A seminar walk through nanobody candidates against FlaF

Our target is the flagellar biosynthesis regulator FlaF from Hyphomicrobiales, possibly one domain of it.

Target: MYKLSYAEIMEGDLREARAREQIAIDHGIELMKRAEAEGGSSPQMSEALQYVQRLWVFFIENLTDPDNELAAPVKGDLISIGLWAIAEADRILADPSTGFAALIDVNKAIRDGLA

Starting nanobody: QVQLVESGGGLVQPGGSLRLSCAASGFTFSGASMNWYRQVPGQGLEWVTSIFIGGFTLYADSVKGRFTVSRDNPKSTVSLQMNSLKPEDTGVYYCMALEDIYEIQEHWGQGTQVTVSS

Predicted complex (target, then binder):
């Protein structure tokens, strides 16, 4: 009885956290798509890229939390993907001709994997 | 000293195949994501594919299904198998290592030319 109640609480917390992560990633993708549609080196581009960078800093901090129970190879992949996303955002800021395609595709792949 | 040396580029006909290799030294290879970019004439750098430290791979839509990235951590090498090559794949291919130390560090190779032409 008590064991089942504890397990239900833990599962609920994990599912809610994944939904929040998916929503946050979707918002970043939407910002990037809007910036792409409105063209070039704009305030919208800077907003989208800074949001994506802050999002991945937050995810990396959570992944390095000792209480995070993801398997080590998965943590390693997600941390290294996050570092790549931060670096790619910096590259786009430095040269807008790079475009958003890579960053959008990678964030979509991660968003889909959270489901 | 960090070094990344690409090899395996060349001239190939459309529909052909090439295998690129990138030999790495001077850093902890297994702790870095390995990335392939290409410089197409008249365009900016284009991301092609990444293989992350746990082995997960991601590909640009333009190469998905045709290109396969792999890594050999004991030999400190990353490889890119390129099949069904098209003229639009022509460019200089660069290997890039991204380390996870307290700040992001990018290490770039010198590039290898791939030319797809009849």
């Amino acid at each position: 009885m008590y064991k089942l109640s504890y397990a239900e609480i833990m599962e609920g917390d994990l599912r809610e956290a994944r939904a929040r992560e998916q929503i946050a990633i979707d918002h970043g993708i939407e910002l990037m798509k809007r910036a792409e549609a409105e063209g070039g080196s704009s305030p919208q581009m800077s907003e989208a890229l800074q949001y994506v960078q802050r999002l991945w800093v937050f995810f990396i901090e959570n992944l390095t939390d000792p209480d995070n129970e993801l398997a080590a190879p998965v943590k390693g992949d997600l941390i290294s993907i996050g570092l790549w996303a931060i670096a790619e955002a910096d590259r786009i800021l430095a040269d807008p001709s790079t475009g958003f395609a890579a960053l959008i595709d990678v964030n979509k792949a991660i968003r889909d994997g959270l489901a | 000293q960090v070094q990344l040396v690409e090899s395996g580029g060349g001239l190939v006909q459309p529909g052909g195949s090439l295998r690129l290799s990138c030999a790495a030294s001077g850093f902890t290879f297994s702790g870095a994501s390995m990335n392939w970019y290409r410089q197409v004439p008249g365009q900016g750098l284009e991301w092609v594919t990444s293989i992350f430290i746990g082995g997960f791979t991601l590909y640009a839509d333009s190469v998905k299904g045709r290109f396969t990235v792999s890594r050999d951590n004991p030999k400190s090498t990353v490889s890119l198998q390129m099949n069904s090559l098209k003229p639009e794949d022509t460019g200089v291919y660069y290997c890039m290592a991204l380390e996870d130390i307290y700040e992001i560090q990018e290490h770039w190779g010198q590039g290898t030319q791939v030319t797809v032409s009849s």

Everything I describe, structures and outcomes alike, is computed rather than measured: these are the effects a structure prediction model expects, and real binding may differ.

1. Tried p.Ile53Val/p.Gln105Arg on the starting nanobody; binding to the target rises, per model. I number both chains sequentially, as shown. Position 53 sits in the binder's second binding loop, CDR2, where Ile53 lies against the target's Gly76 and Ser80. Val53 keeps both neighbors, and its backbone adds a hydrogen bond to Ser80. Position 105, in the third loop, CDR3, has no steady target contact with either Gln or Arg. The slimmer Val may let the loop settle closer, but the two mutations are not separated. This candidate becomes the template.

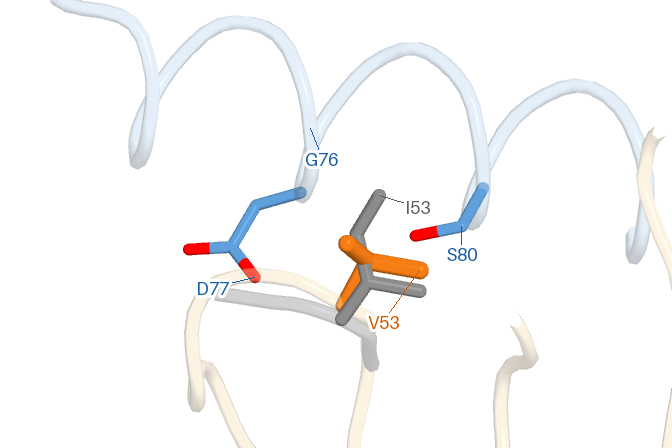
The target bound by the p.Ile53Val variant, with target residues Gly76, Asp77 and Ser80 in blue, the old side chain in gray and the new one in orange. Only one of the repeated predictions is pictured each time, with dashes for its possible hydrogen bonds; the discussion ignores those that don't recur across predictions.

2. As for p.Asn35Tyr/p.Phe56Arg, the binder ends up binding far worse, according to the model. In the template, Asn35 of CDR1 only grazes the target's Trp84. Phe56 of CDR2 does more: its backbone hydrogen-bonds to Asp77, and its ring rests on Asp77 and Ile81. With both mutations in, the model no longer finds a placement it trusts, so there are no new contacts to read. Arg's positive charge ought to suit Asp77, so the bulk of Tyr35 is perhaps the likelier problem, though neither mutation is tested alone here. The template stays.

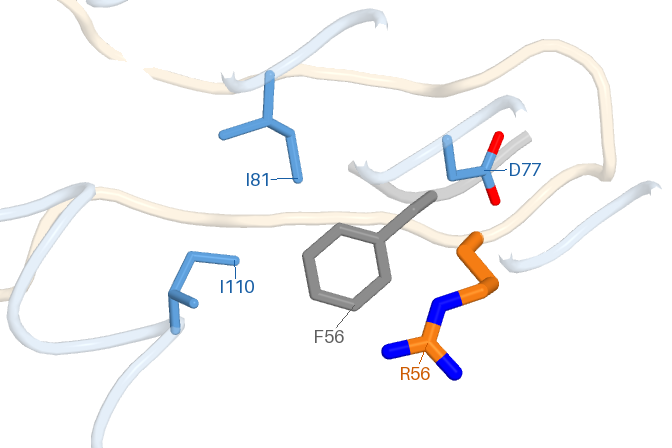
The target bound by the p.Phe56Arg variant, with target residues Asp77, Ile81 and Ile110 drawn.

3. Once the p.Gly54Asp/p.Leu58Arg variant is adopted, the binder is predicted to bind the target much more loosely. Both positions are in CDR2. In the template, the backbone of Gly54 hydrogen-bonds to the target's Asp77, while the side chain of Leu58 sits against Val106. The candidate has no reliable predicted pose, so how the new residues would sit is unknown. One plausible reason is that Asp54 brings a negative charge close to the negative Asp77. Leu58 also loses its greasy side chain, and the pair cannot be untangled. We keep the template.

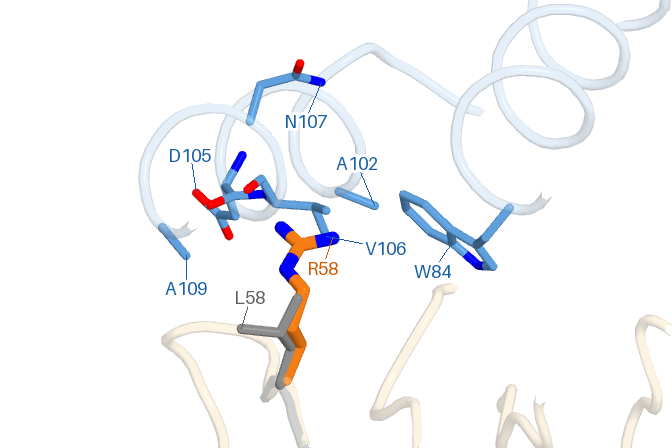
The p.Leu58Arg variant laid onto the earlier design's pose, with target residues Trp84, Ala102, Asp105, Val106, Asn107 and Ala109 drawn.

4. The p.Phe52Gly/p.Phe56Gln variant is expected to associate with the target far less readily than the template. In the template, Phe52 is a centerpiece of CDR2, touching the target's Asp77, Ser80, Ile81 and Trp84. Phe56 covers Asp77 and Ile81 and holds Asp77 through its backbone. With both rings gone, the model cannot settle on a dependable arrangement. The simplest inference is that Gly52 has no side chain with which to cover that patch, although the change at 56 may contribute. The template is unchanged.

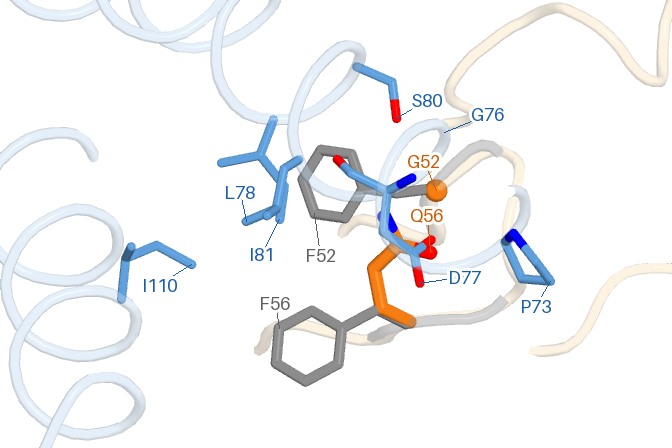
The p.Phe52Gly/p.Phe56Gln variant laid onto the earlier design's pose, with target residues Pro73, Gly76, Asp77, Leu78, Ser80, Ile81 and Ile110 drawn.

5. Tried p.Val53His/p.Glu106Leu; binding to the target drops sharply, per model. Template Val53 lies on the target's Gly76 and Ser80 and hydrogen-bonds to Ser80 through its backbone. At the other side of the interface, Glu106 of CDR3 forms a salt bridge with the target's Arg91. The candidate gives no pose firm enough to interpret. Leu106 carries no charge, so it cannot replace that salt bridge, which probably hurts; His53 may hurt as well. The template carries on.

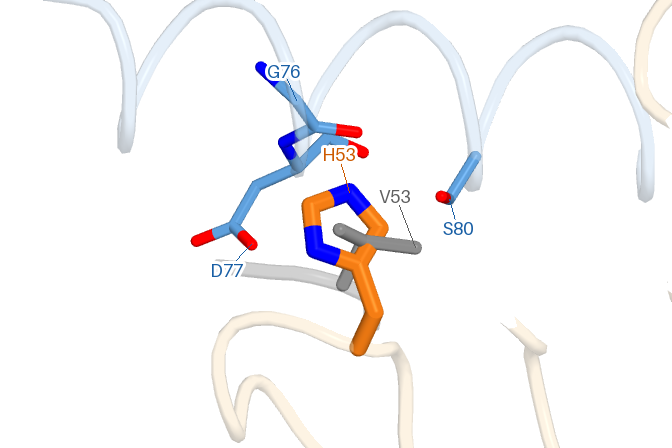
The target bound by the p.Val53His variant, with target residues Gly76, Asp77 and Ser80 drawn.

6. As for p.Val53Ser/p.Asp100Ile, the binder ends up binding far worse, again by prediction. Val53 has the contacts we have just met, with Gly76 and Ser80 of the target. Asp100, in CDR3, merely brushes the target's Leu83. Once both are changed, the predicted complex is too uncertain to show what Ser53 or Ile100 touches. Ser is smaller and more polar than Val, so it may cover the target less well at 53, but Ile100 could equally be at fault. The template remains as it is.

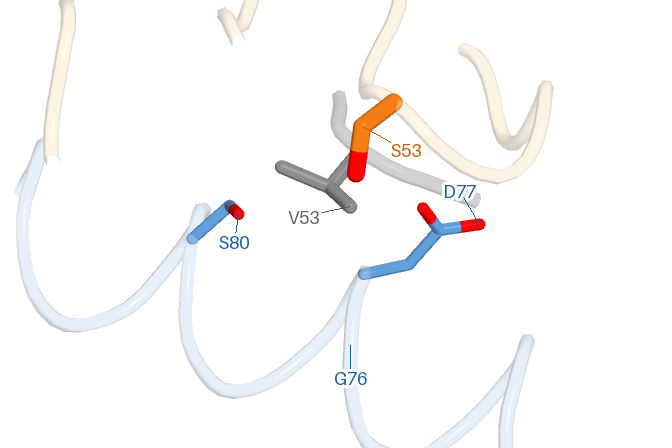
The target bound by the p.Val53Ser variant, with target residues Gly76, Asp77 and Ser80 drawn.

7. Once the p.Asp100Ala/p.Tyr102Glu variant is adopted, the binder is predicted to bind the target more tightly. Both mutations are in CDR3. Where Asp100 only grazes the target's Leu83, Ala100 rests firmly against it. Position 102 makes no steady contact with the target, either as Tyr or as Glu. A small nonpolar side chain plausibly suits Leu83 better than a charged one does, though a contribution from Glu102 cannot be excluded. This candidate is the new template, so Ala100 and Glu102 join Val53 and Arg105.

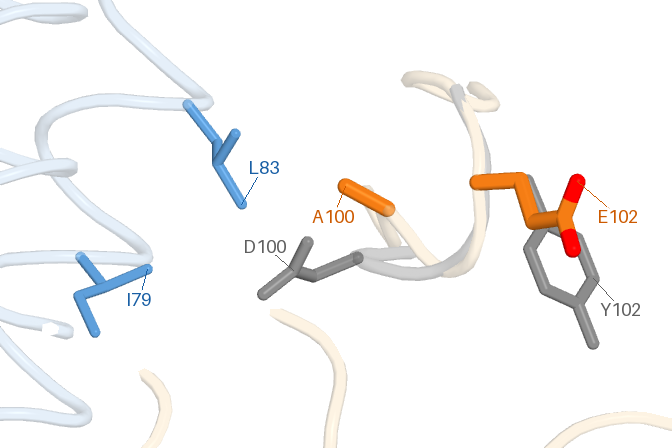
The target bound by the p.Asp100Ala/p.Tyr102Glu variant, with target residues Ile79 and Leu83 drawn.

8. The p.Val53His/p.Phe56Thr variant is expected to associate with the target far less readily than the template. His53 is back, this time with a different partner. The template has Val53 on Gly76 and Ser80, and Phe56 on Asp77 and Ile81, each with a backbone hydrogen bond to the target as well. The candidate's binding mode is left unresolved by the model. His is larger and more polar than Val, which may not suit this tight spot, but both candidates carrying it also carry a second mutation. The template holds.

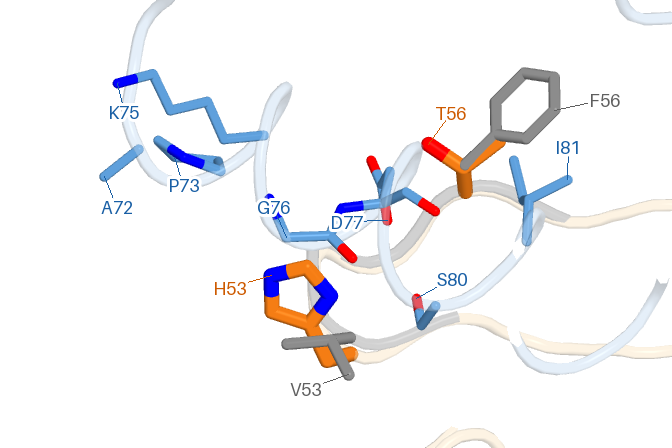
The p.Val53His/p.Phe56Thr variant laid onto the earlier design's pose, with target residues Ala72, Pro73, Lys75, Gly76, Asp77, Ser80 and Ile81 drawn.

9. Tried p.Ser33Thr/p.Ala100Ser; binding to the target drops a long way, per model. This time the pose can be read. In CDR1, Thr33 skims the target's Ser80 just as Ser33 does. In CDR3, Ser100 only grazes Leu83, where Ala100 sits snugly. Elsewhere, Val53 loses its contact with Gly76, while the binder's Asn35 gains a hydrogen bond to Trp84. The polar hydroxyl of Ser100 is probably a poorer match for Leu83, but that seems a small change for so large a drop. We stay with the template.

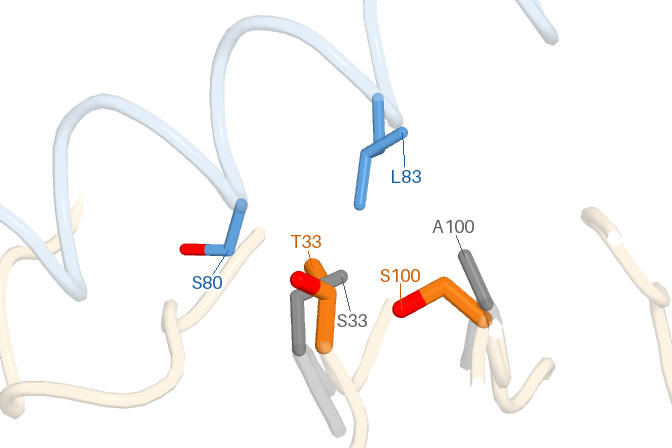
The target bound by the p.Ser33Thr/p.Ala100Ser variant, with target residues Ser80 and Leu83 drawn.

10. As for p.Ser33Gly/p.Leu58Phe, the binder ends up binding worse, in the model's estimate. Gly33 loses the light touch that Ser33 has on the target's Ser80. Phe58, by contrast, reaches further than Leu58: the template residue touches only Val106, and the Phe covers Ile81, Val106, Ala109 and Ile110. So the candidate gains greasy contact and is still predicted to be weaker. The contacts do not explain that, and they cannot tell us which mutation is responsible. The template is kept.

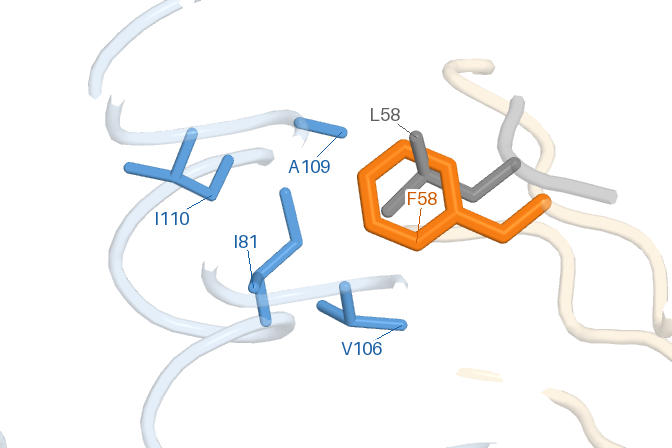
The target bound by the p.Leu58Phe variant, with target residues Ile81, Val106, Ala109 and Ile110 drawn.

11. Once the p.Leu58Phe/p.Leu98Met variant is adopted, the binder is predicted to bind the target much more loosely. Phe58 now touches the target's Val106 and Ala109. In CDR3, Met98 keeps all three partners of Leu98, namely Leu83, Trp84 and Ala87. The loss appears next door, where the binder's framework residue Trp47 no longer touches Val106. The larger Phe58 may be crowding Trp47 off that residue, though Met98 has not been cleared of blame. The template does not change.

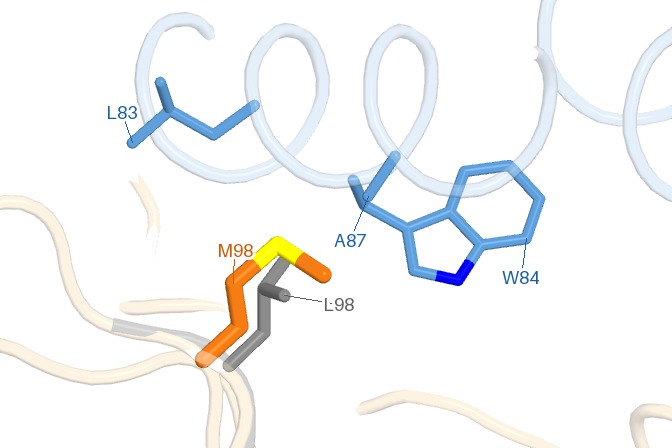
The target bound by the p.Leu98Met variant, with target residues Leu83, Trp84 and Ala87 drawn.

12. The p.Val53Leu/p.Leu58Ile variant is expected to associate with the target less readily than the template. On contacts alone, this one looks healthy. Leu53 stays on Gly76 and Ser80 and keeps its backbone hydrogen bond to Ser80. Ile58 holds Val106 and adds Ala109, and the binder's Asn35 picks up a hydrogen bond to Trp84. Nothing in that list accounts for the predicted loss, so I leave it unexplained. The template stands.

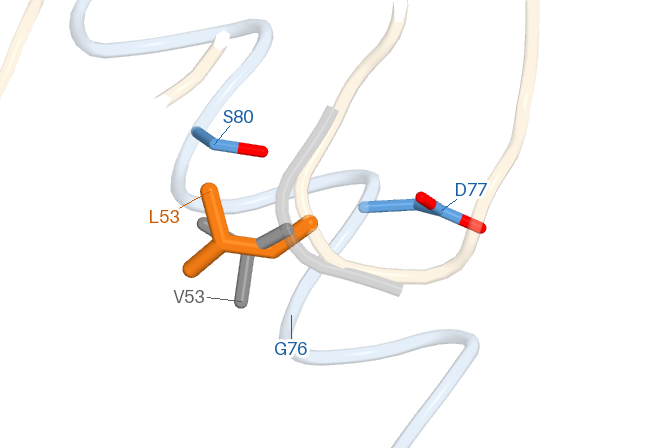
The target bound by the p.Val53Leu variant, with target residues Gly76, Asp77 and Ser80 drawn.

13. Tried p.Phe52Asp/p.Leu58Met; binding to the target drops heavily, per model. Phe52 in the template spans the target's Asp77, Ser80, Ile81 and Trp84, while Leu58 rests on Val106. No trustworthy pose comes out for the candidate, so the fate of those contacts is open. Asp52 would swap an aromatic ring for a negative charge in a region that already holds the target's Asp77, which is a likely source of trouble. Met58 is the milder change, but it is not tested separately. The template is retained.

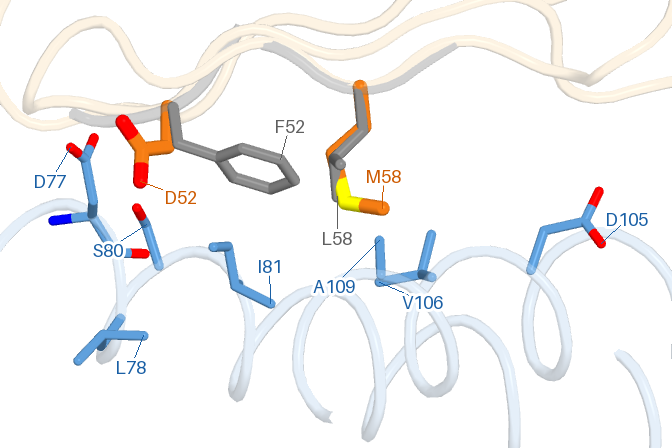
The p.Phe52Asp/p.Leu58Met variant laid onto the earlier design's pose, with target residues Asp77, Leu78, Ser80, Ile81, Asp105, Val106 and Ala109 drawn.

14. As for p.Phe52Tyr/p.Val53Met, the binder ends up binding far worse, so the model predicts. Tyr52 keeps Ser80, Ile81 and Trp84 of the target but lets go of Asp77. Met53 keeps Ser80 but loses Gly76, along with the backbone hydrogen bond. The neighbors suffer too: the backbones of Gly55 and Phe56 no longer hydrogen-bond to Asp77. Both new side chains are larger than the old ones, which may push the loop away from the target, and either could be the cause. We return to the template.

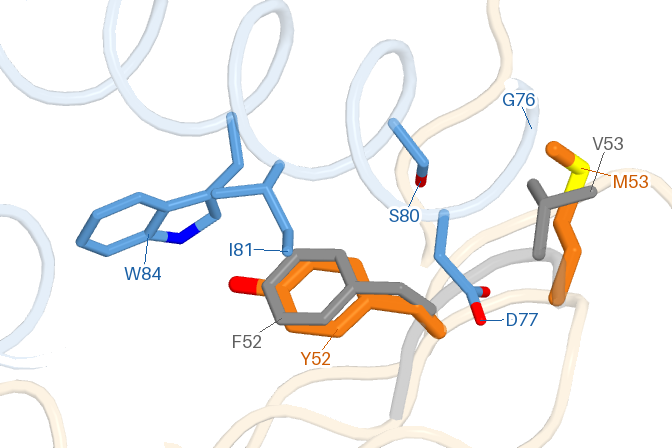
The target bound by the p.Phe52Tyr/p.Val53Met variant, with target residues Gly76, Asp77, Ser80, Ile81 and Trp84 drawn.

15. Once the p.Ser33Gln/p.Val53Ile variant is adopted, the binder is predicted to bind the target far more loosely. Ile53 is the residue the starting nanobody carries, where it sits on Gly76 and Ser80. Ser33 in the template only skims the target's Ser80. The model offers no convincing pose for the pair. Since Ile53 is at home in the starting design, the much longer Gln33 is the likelier culprit, but that remains an inference. The template is still in place.

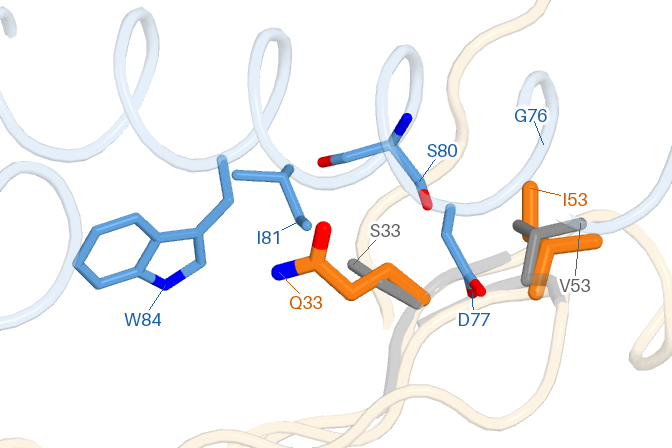
The p.Ser33Gln/p.Val53Ile variant laid onto the earlier design's pose, with target residues Gly76, Asp77, Ser80, Ile81 and Trp84 drawn.

16. The p.Phe56Lys/p.Glu99Thr variant is expected to associate with the target more readily than the template. Lys56 keeps the backbone hydrogen bond to the target's Asp77 and still lies against that residue, but gives up Phe56's contact with Ile81. Position 99, in CDR3, has no steady target contact before or after. A positive Lys beside a negative Asp77 is a sensible match and may outweigh the lost greasy contact, though Thr99 could also contribute. This candidate becomes the template, now with Lys56 and Thr99.

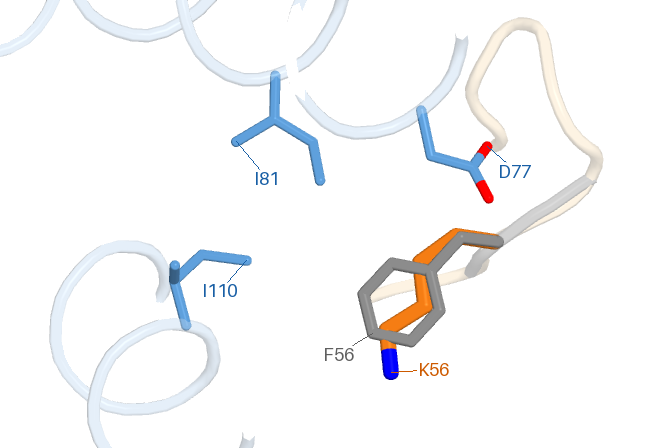
The target bound by the p.Phe56Lys variant, with target residues Asp77, Ile81 and Ile110 drawn.

17. Tried p.Phe52Leu/p.Gly54Asn; binding to the target drops severely, per model. Here the binder is predicted to sit differently on the target altogether. Leu52 touches Ile86 instead of the Asp77, Ser80, Ile81 and Trp84 that Phe52 covers. Asn54 has no steady contact, so the backbone hydrogen bond from Gly54 to Asp77 is gone. Leu lacks the aromatic ring that Phe52 sets against Trp84, which may weaken the original pose, but Asn54 could be just as important. The template is not replaced.

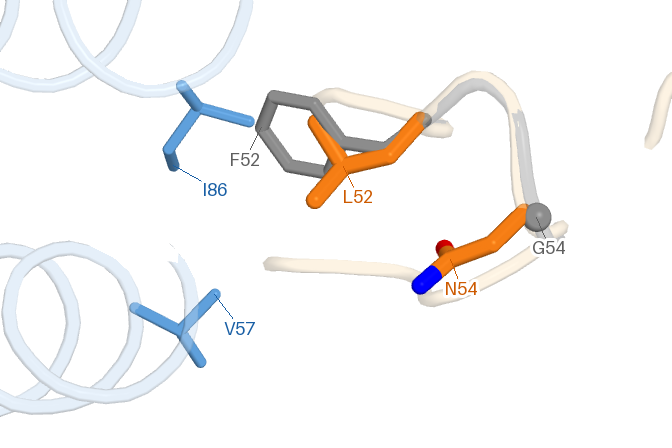
The p.Phe52Leu/p.Gly54Asn variant in its new pose with the old binder laid onto it, and target residues Val57 and Ile86 drawn.

18. As for p.Ser33Ala/p.Ile101Val, the binder ends up binding about as well as before, by the model's reckoning. Ala33 grazes the target's Ser80 just as Ser33 does. Position 101, in CDR3, makes no steady contact with the target as Ile or as Val. With the contacts at both sites unchanged, a level result is no surprise, and the hydroxyl of Ser33 seems to matter little. The candidate offers no predicted gain, so the template is not updated.

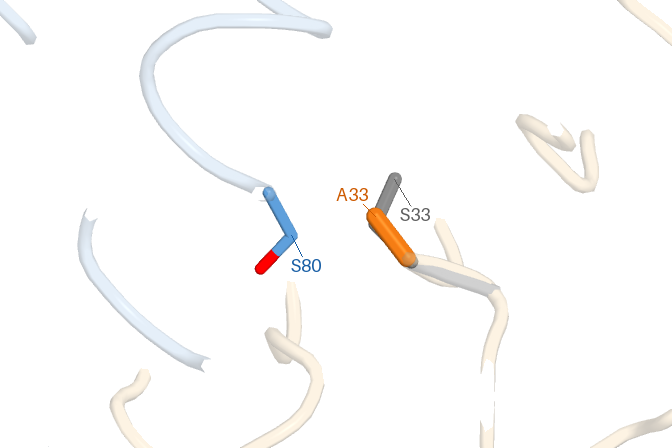
The target bound by the p.Ser33Ala variant, with target residue Ser80 drawn.

The best design overall is therefore the template from candidate 16. It carries p.Ile53Val/p.Phe56Lys/p.Glu99Thr/p.Asp100Ala/p.Tyr102Glu/p.Gln105Arg and is predicted to bind far better than the starting nanobody.

Final nanobody: QVQLVESGGGLVQPGGSLRLSCAASGFTFSGASMNWYRQVPGQGLEWVTSIFVGGKTLYADSVKGRFTVSRDNPKSTVSLQMNSLKPEDTGVYYCMALTAIEEIREHWGQGTQVTVSS

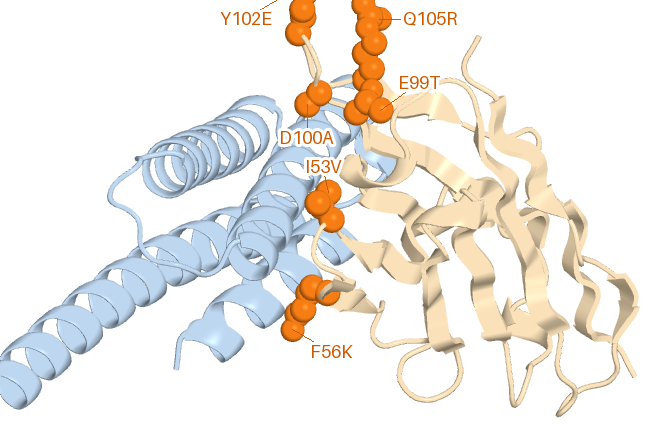
The whole final complex, with the target in pale blue, the binder in pale orange and the side chains that differ from the start as orange spheres.

So what does this target want from a binder? The predictions favor a compact CDR2 built around the target's Asp77 and Ser80. At 52 they favor Phe, whose ring covers Asp77, Ser80, Ile81 and Trp84; every candidate that changes it, to Gly, Asp, Tyr or Leu, falls far behind, though always with a second mutation aboard. At 53 they favor a modest greasy side chain, Val above all. His, Ser, Leu and Met all appear in weaker candidates, again never alone.

Glycine at 54 and 55 lets the backbone meet Asp77. Both candidates that alter Gly54 do badly, and Gly55 is never changed. At 56, Lys looks well matched to the negative Asp77, but Arg, Gln and Thr turn up only in poor pairs, so a positive charge alone is no guarantee. At 58, Leu against Val106 is the safe choice. Phe and Ile touch more of the target without any predicted benefit.

In CDR3, the predictions favor a small nonpolar Ala at 100 against Leu83, and Leu98 and Ile104 on the same greasy patch. Glu106 belongs beside the positive Arg91, and its one replacement, by Leu, comes in a failing pair. The framework residues Tyr37, which hydrogen-bonds to Trp84, Glu88 and Arg91, and Trp47, on Trp84, Ala102 and Val106, are never varied; they look important from their contacts alone.

What to avoid, then, is added negative charge near Asp77, polar residues facing Leu83, and bulk where CDR2 sits close. One open question is the binder's Asp61, which lies near the target's Asp105 with the same charge. No candidate tests it, so it is a reasonable place to look next.